# Minibinder recognition of a DNA methyltransferase

The target was a site-specific DNA-methyltransferase (adenine-specific), possibly a single domain of it.

Target sequence: MTIQSYADFLKTDLGQWLDERLPQKPDGKPDIEREQSDVVHDLLAHLAEQMIEMNKQKPALVKGFLGWLEAEILKGSVEVQKNKTKIKAFHEADFEALLEILKKNKVVPSPCPSRIRAAIQKEFNAAMEKLNPLKAQIAATDRLIDLVVYRLYGLTEREVTVVEGNEEEKRRIIS

Starting binder sequence: MDERKEIIIKVMSLRRKLRNSSGDNEELKKQLMKVLEKLLEFDPYPIIFIYIIKYIIIKIYIQ

The two are predicted to dock like this:
């Protein structure tokens, strides 16, 4: 699910669900007597628990690939490798980027034999098949938490722009 | 503007900065805790405080 702008979110079924539990007076202030903010807090608690679980799963998948790489390719700890930060962040780039680092570190031949290249690519692709959907779920859930909090505190679209840094406004000011 | 809104805007801005950081950001964590102390003066049981504490713990222990 793609979570768009705050304005578009407010028009969704969940946005309407929030409106029903967070009624406002004509002046835009909360209608405290009708408010059901405890239910919204329960939703946020649930989303937070999902975030915690997913952020446990992500490092486990990363360790799985790095453990294989350490055993089969590096023949030692990634901690002693040049460019270890980029190797540990293999999932933020493509396979070719990883392979070039391994060549530069001389842990695979240059040019890399087809058998070795295929073995690394197989394990990389297997890891990414799990990591990519998980990373998307983390991003979507994190965005959803933002949007629910914005509505819970009754932020306007302009106030949300302030929270999010207003990248267009910053660029327009500098010349 | 509601002073409570001003504080939550700061909390959410710092949370986004911390989310986008590439490592341990002890200064951002200190700034966030300072602003959360202000939030507790107006809203002593905010669910966002619980979420942010759990998120910080995850960044420390799992990354």
């Amino acid at each position: 699910m793609t979570i768009q702008s705050y304005a578009d979110f407010l028009k969704t079924d969940l946005g309407q669900w929030l409106d029903e539990r967070l009624p406002q007076k004509p002046d835009g202030k909360p209608d405290i007597e009708r408010e059901q903010s405890d239910v919204v807090h329960d939703l946020l608690a649930h989303l937070a628990e999902q975030m915690i679980e997913m952020n446990k799963q992500k490092p486990a998948l990363v360790k799985g690939f790095l453990g294989w790489l350490e055993a089969e390719i590096l023949k030692g700890s990634v901690e002693v490798q040049k460019n270890k930060t980029k190797i540990k962040a293999f999932h933020e780039a493509d396979f070719e980027a990883l392979l070039e680092i391994l060549k530069k570190n001389k842990v695979v031949p240059s040019p890399c034999p087809s058998r070795i290249r295929a073995a690394i690519q197989k394990e990389f692709n297997a890891a990414m098949e799990k990591l990519n959907p998980l990373k998307a779920q983390i991003a979507a859930t994190d965005r959803l938490i933002d949007l629910v909090v914005y509505r819970l505190y009754g932020l306007t679209e302009r106030e949300v722009t302030v929270v999010e840094g207003n990248e267009e406004e910053k660029r327009r000011i500098i010349s | 503007m509601d002073e409570r809104k001003e504080i939550i805007i700061k909390v959410m801005s710092l949370r986004r900065k911390l989310r986008n950081s590439s490592g341990d950001n002890e200064e951002l964590k200190k700034q966030l805790m300072k602003v959360l102390e202000k939030l507790l003066e107006f809203d002593p049981y905010p669910i966002i405080f619980i979420y942010i504490i759990k998120y910080i713990i995850i960044k420390i222990y799992i990354q």

All structures and outcomes described here were computed predictions, and none was confirmed by experiment.

## Helices 1 and 3 of the binder

The first variant combined M1R, K5L and I47F, and was expected to be a far weaker binder than the starting design. Originally, binder K5 formed a salt bridge with target E159 and a hydrogen bond to the backbone of target G154, while binder M1 and I47 rested against target E159 and H41, respectively. The variant could not be placed reliably on the target, so no edit could be singled out. The starting design remained the running best.

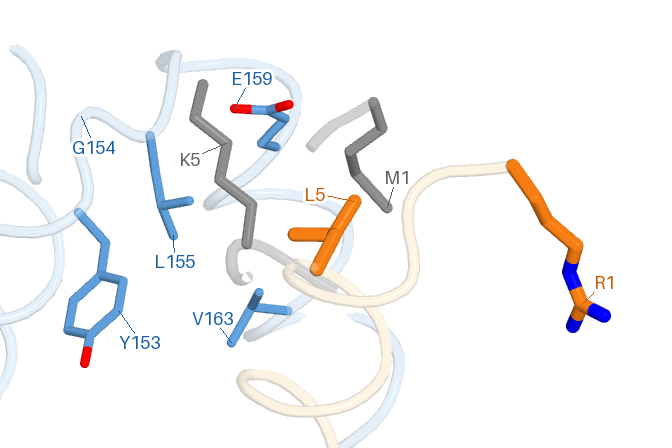
Binder edits K5L and M1R, with old side chains in gray and new ones in orange, beside target G154, L155 and E159 in blue. Each close-up shows one of several predicted models, with close polar atoms joined by dashes; a bond that most other predictions lack is treated as absent in the text.

Together, S13T, I52F and I62N were predicted to be beneficial. Binder position 52, previously without a steady partner, now set a phenyl ring against target I145. Binder T13 lost the serine's hydrogen bond to the backbone of target V163, though binder R16 gained one there while giving up its salt bridge to target D146. Binder N62 let go of target N55 and P59. The new hydrophobic contact may have outweighed the losses, but no edit was tested alone. All three entered the running best.

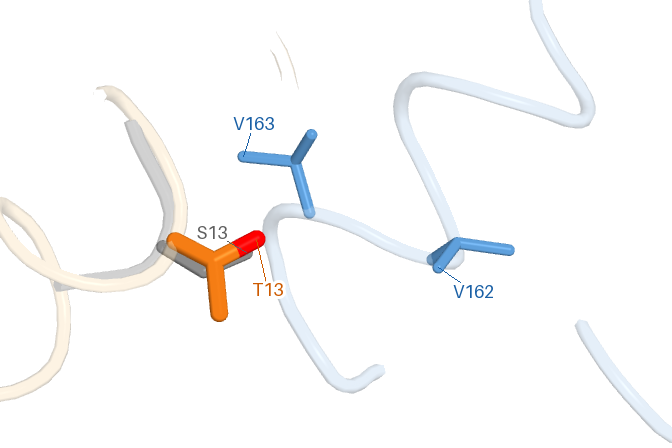
Binder edit S13T beside target V162 and V163.

K5L on its own was predicted to be severely damaging. Leucine still touched target E159 but could form neither the salt bridge nor the hydrogen bond to target G154. The binder shifted, and its I8 and I9 lost contact with target V149 and L155, respectively. A new salt bridge from binder R4 to target E159 did not compensate, suggesting that the lysine helped hold helix 1 in register.

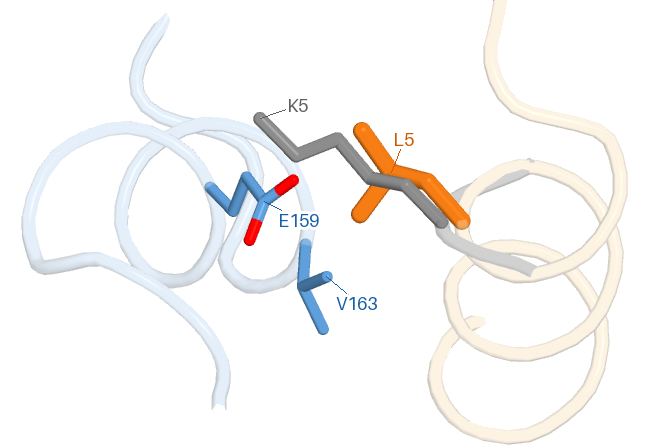
Binder edit K5L near target E159 and V163, with the old binder laid onto the new pose.

Y55F was predicted to be neutral and was not kept. The binder's tyrosine only grazed target M51, I52 and D142, and phenylalanine found no lasting contact, so the hydroxyl probably contributed little.

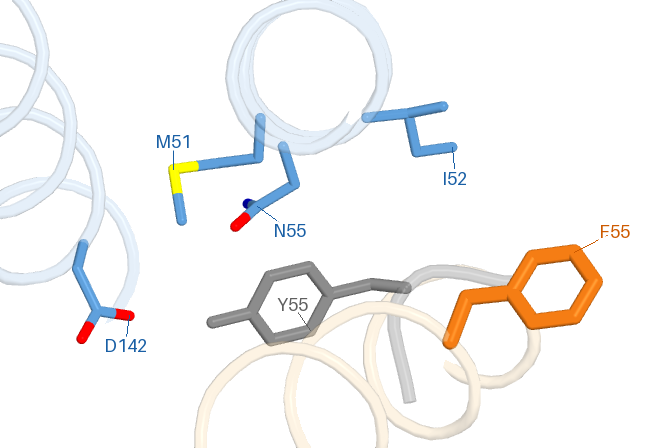
Binder edit Y55F with target M51, I52, N55 and D142.

## The loop facing target H41 and Y153

P46A was predicted to be helpful and joined the running best. The proline had no steady contact, and alanine merely brushed target H41 and Y153. Nearby, however, binder D43 gained a hydrogen bond to target H41 and settled against target Y153. Removing the proline's backbone constraint may have let the loop fit more closely.

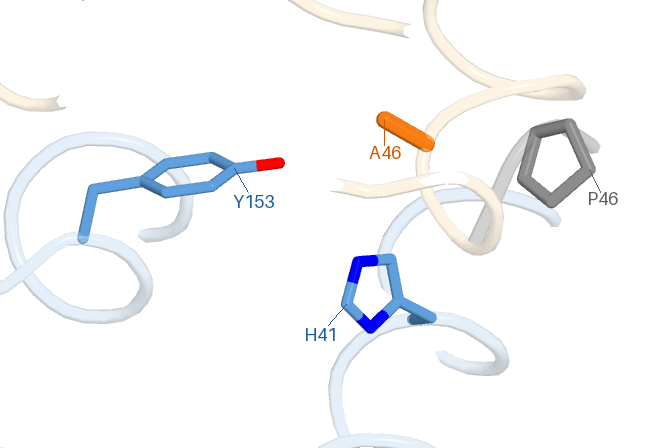
Binder edit P46A near target H41 and Y153, with the old binder superimposed on the new pose.

The next variant, D43Y, was expected to be a much weaker binder. The aspartate had formed hydrogen bonds with target H41 and Y153. Tyrosine lay against both but bonded to target S37 instead. A compact carboxylate apparently suited these two polar rings better than a bulky aromatic group did.

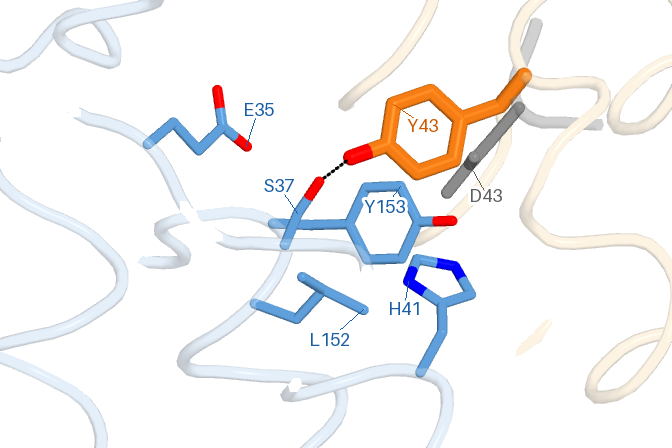
Binder edit D43Y among target S37, H41 and Y153.

The combination of K17D, D43N and I48V was predicted to be harmful. Binder N43 kept the hydrogen bond to target Y153 but not the one to H41. Binder position 17 stayed out of contact, and binder V48 met target A45 as isoleucine had, although neighboring binder F49 lost target L44. Replacing the carboxylate with an amide was a plausible cause, but the other edits could have contributed.

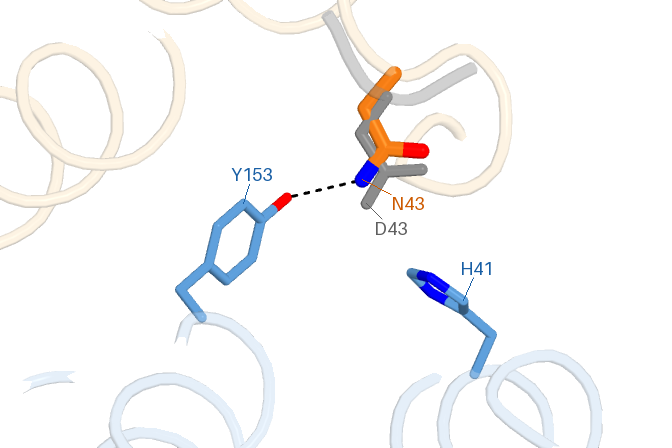
Binder edit D43N beside target H41 and Y153.

## The helical faces of the binder

K5Y, Y45V and I60Q together were predicted to be strongly deleterious. Binder Y5 made a hydrogen bond to target E159, but lacked the lysine's charge and its bond to the backbone of target G154. Binder V45 scarcely reached target H41, and binder Q60 lost the isoleucine's contact with target N55. The result fitted a need for lysine at position 5 without isolating it.

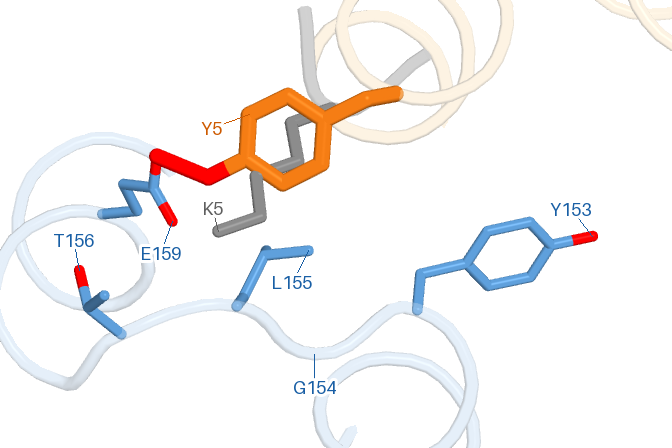
Binder edit K5Y with target G154, L155 and E159.

M12W was predicted to be very harmful. The binder's methionine lay among target D146, V149, Y150 and V163. Tryptophan retained the hydrophobic partners and donated a hydrogen bond to target D146, while binder R19 lost its salt bridge to that residue. The rigid indole may have crowded a site that a flexible side chain filled comfortably.

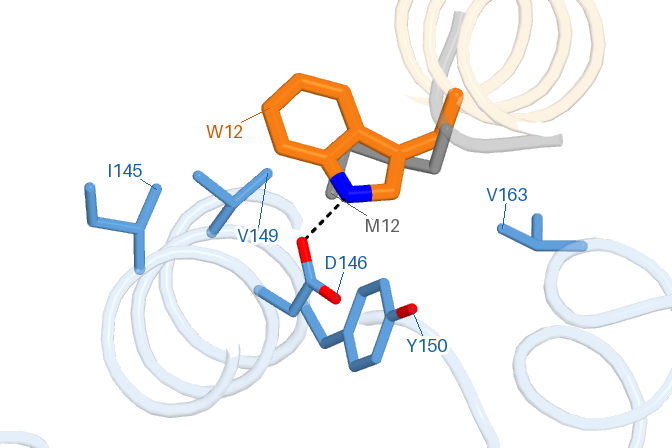
Binder edit M12W among target D146, V149, Y150 and V163.

A variant carrying I9N, T13A and F52A was expected to be a far weaker binder. In the running best, binder I9 lay against target L155, E159 and V163, and binder F52 by now spanned target A48, M51, I52 and I145. Binder T13 only skimmed target V163. The variant yielded no dependable bound structure, plausibly because hydrophobic packing was stripped from two helices at once.

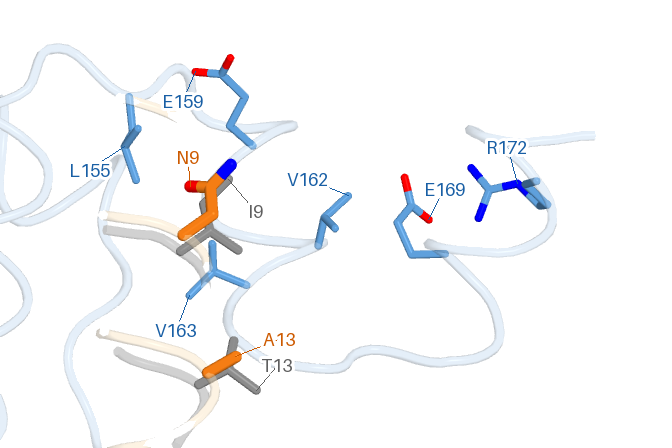
Binder edits I9N and T13A near target L155, E159, V162 and V163.

Combining F49V, Y55M and I56Y was predicted to be damaging. Binder F49 had covered target L44, I145 and V149, and the shorter valine held none of them. Binder M55 made only glancing contact with target I52, binder Y56 lost target N55, and the binder moved on the target. Uncovering the hydrophobic patch was a likely cost, though inseparable from the others.

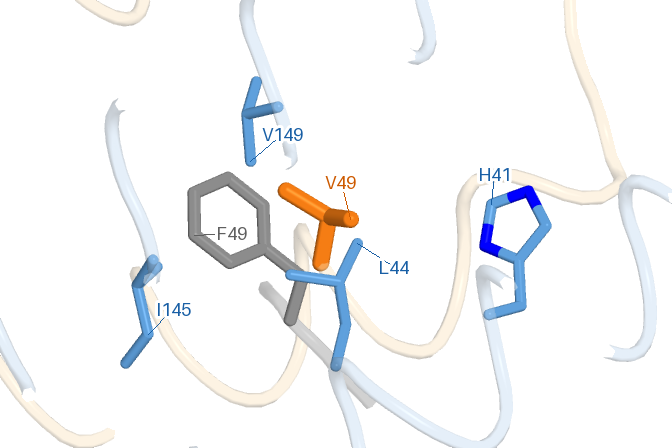
Binder edit F49V with target L44, I145 and V149.

Tried on the current running best, Y55F was predicted to be harmless but brought no gain and was set aside. Either ring leaned on target I52, and phenylalanine also reached target K56. The hydroxyl again seemed dispensable.

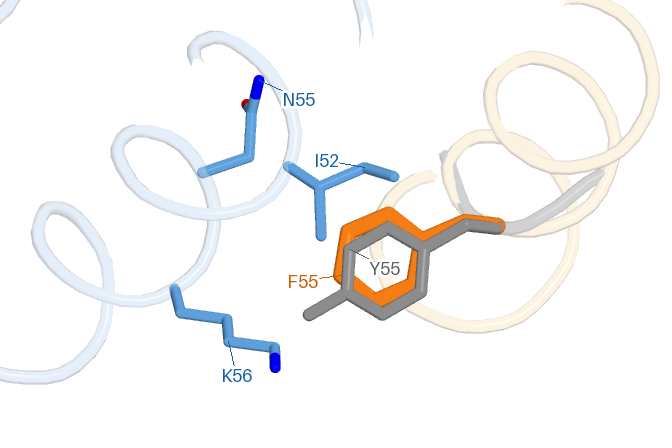
Binder edit Y55F beside target I52, N55 and K56.

K5G, L39A and I56M were jointly predicted to be highly deleterious. Glycine removed the side chain that bonded to target G154 and E159, alanine shortened a residue resting on target Y153, and methionine replaced a partner of target N55. The variant had no reliable placement, so its contacts could not be read, but every variant lacking binder K5 had fared similarly badly.

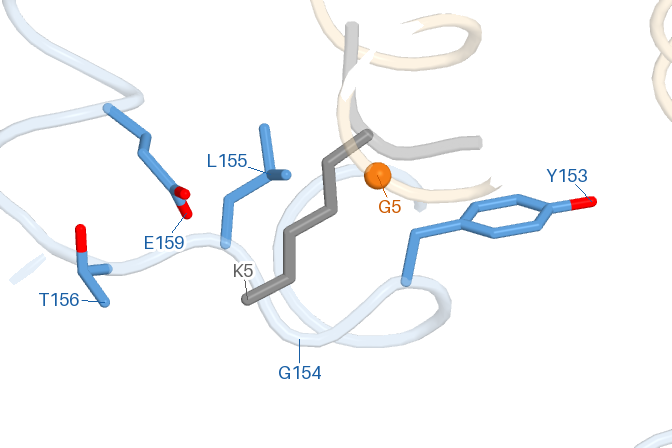
Binder edit K5G near target Y153, G154, L155 and E159.

## Around target D38, V149, K56 and E159

Y45Q was predicted to be advantageous and was carried into the running best. The binder's tyrosine had touched target H41, whereas glutamine lay against both D38 and H41 of the target. Binder I8 also regained target V149, although binder M12 lost target V163. A flexible, uncharged polar side chain may have matched this polar patch better than a large ring.

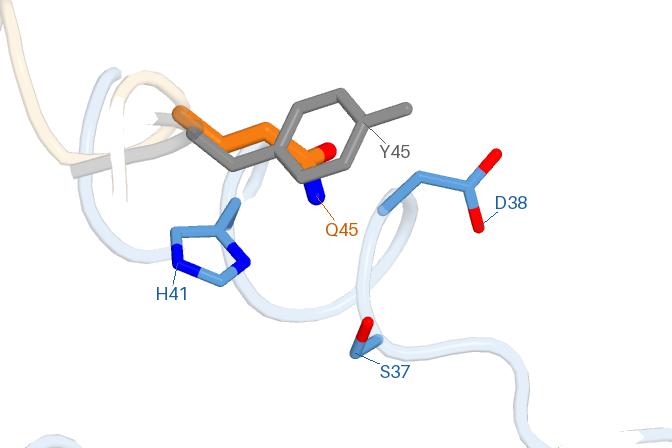
Binder edit Y45Q with target S37, D38 and H41.

I8M was predicted to be tolerated, leaving the running best unchanged. Methionine contacted target V149 and Y153 as isoleucine had, suggesting that the site accepted differently shaped hydrophobic side chains of similar size.

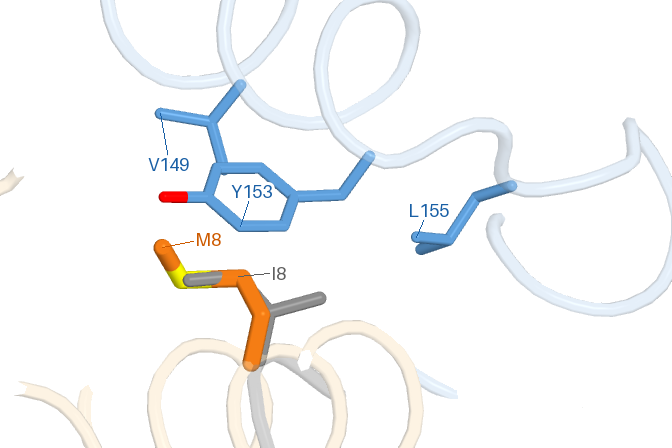
Binder edit I8M among target V149, Y153 and L155.

With Q45S, the binder was expected to be neither stronger nor weaker, and glutamine stayed. Serine gave up target D38 but remained against target H41, adding a backbone hydrogen bond with it. Reaching target D38 was therefore probably unnecessary, and the earlier gain may have come from exchanging tyrosine for a smaller polar residue.

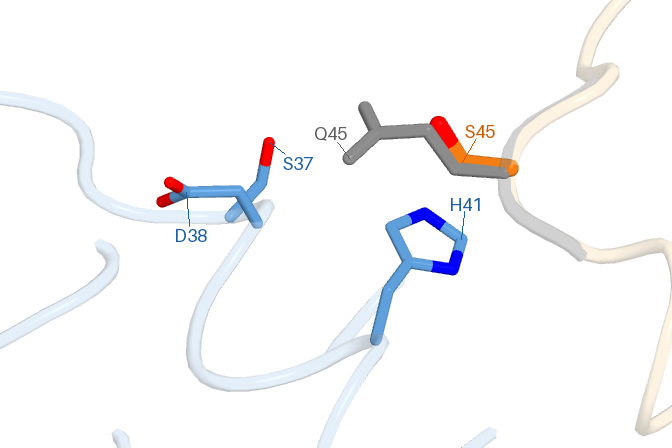
Binder edit Q45S beside target S37, D38 and H41.

Y55F, now in the background containing Y45Q, was again predicted to be neutral and was not adopted. Both side chains rested against target I52 and K56, consistent with the ring supplying the contact.

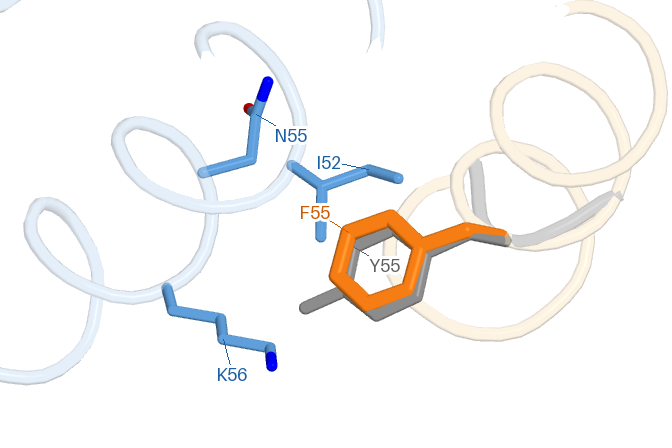
Binder edit Y55F with target I52, N55 and K56.

M1T was predicted to be harmless, with no advantage over the running best. Neither residue at the binder's amino terminus engaged the target steadily, so there was little to lose or gain.

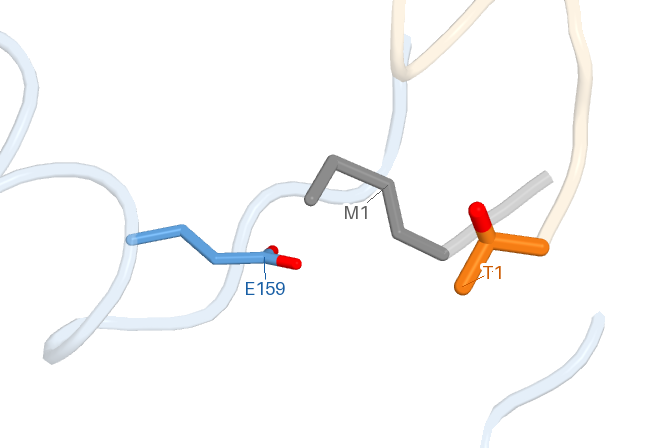
Binder edit M1T shown with target E159.

## The interface as a whole

The best design overall carried S13T, Y45Q, P46A, I52F and I62N. It was expected to be a far stronger binder than the starting design, and its interface was modelled with confidence.

Final binder sequence: MDERKEIIIKVMTLRRKLRNSSGDNEELKKQLMKVLEKLLEFDPQAIIFIYFIKYIIIKIYNQ

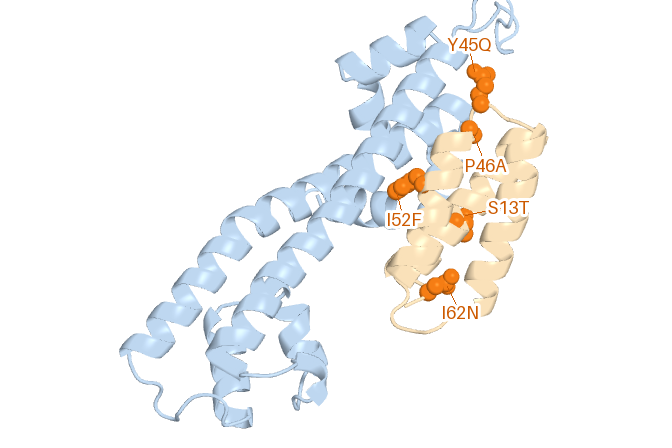
The final complex, with the target in pale blue, the binder in pale orange and side chains that differ from the start as orange spheres.

Along binder helix 1, the predictions favored lysine at position 5, pairing with target E159 and bonding to the backbone of target G154. Aliphatic side chains at binder positions 8 and 9 and methionine at 12 covered the target surface formed by V149, Y150, Y153, L155 and V163. Binder R15 and R19 paired with target D142 and D146, although neither arginine was varied. On helix 3, the favored designs had phenylalanines at binder positions 49 and 52 around target I145, a preference inferred only from combined edits.

In the binder's loop, the predictions favored aspartate at 43 to bridge target H41 and Y153, glutamine or serine at 45, and alanine over proline at 46. Binder position 1 accepted threonine, 8 accepted methionine, and 55 accepted phenylalanine. The changes to avoid in the binder were replacing K5, putting a bulky aromatic residue at 12 or 43 and, less certainly, trading the hydrophobic side chains at 9, 49 and 52 for smaller or more polar ones.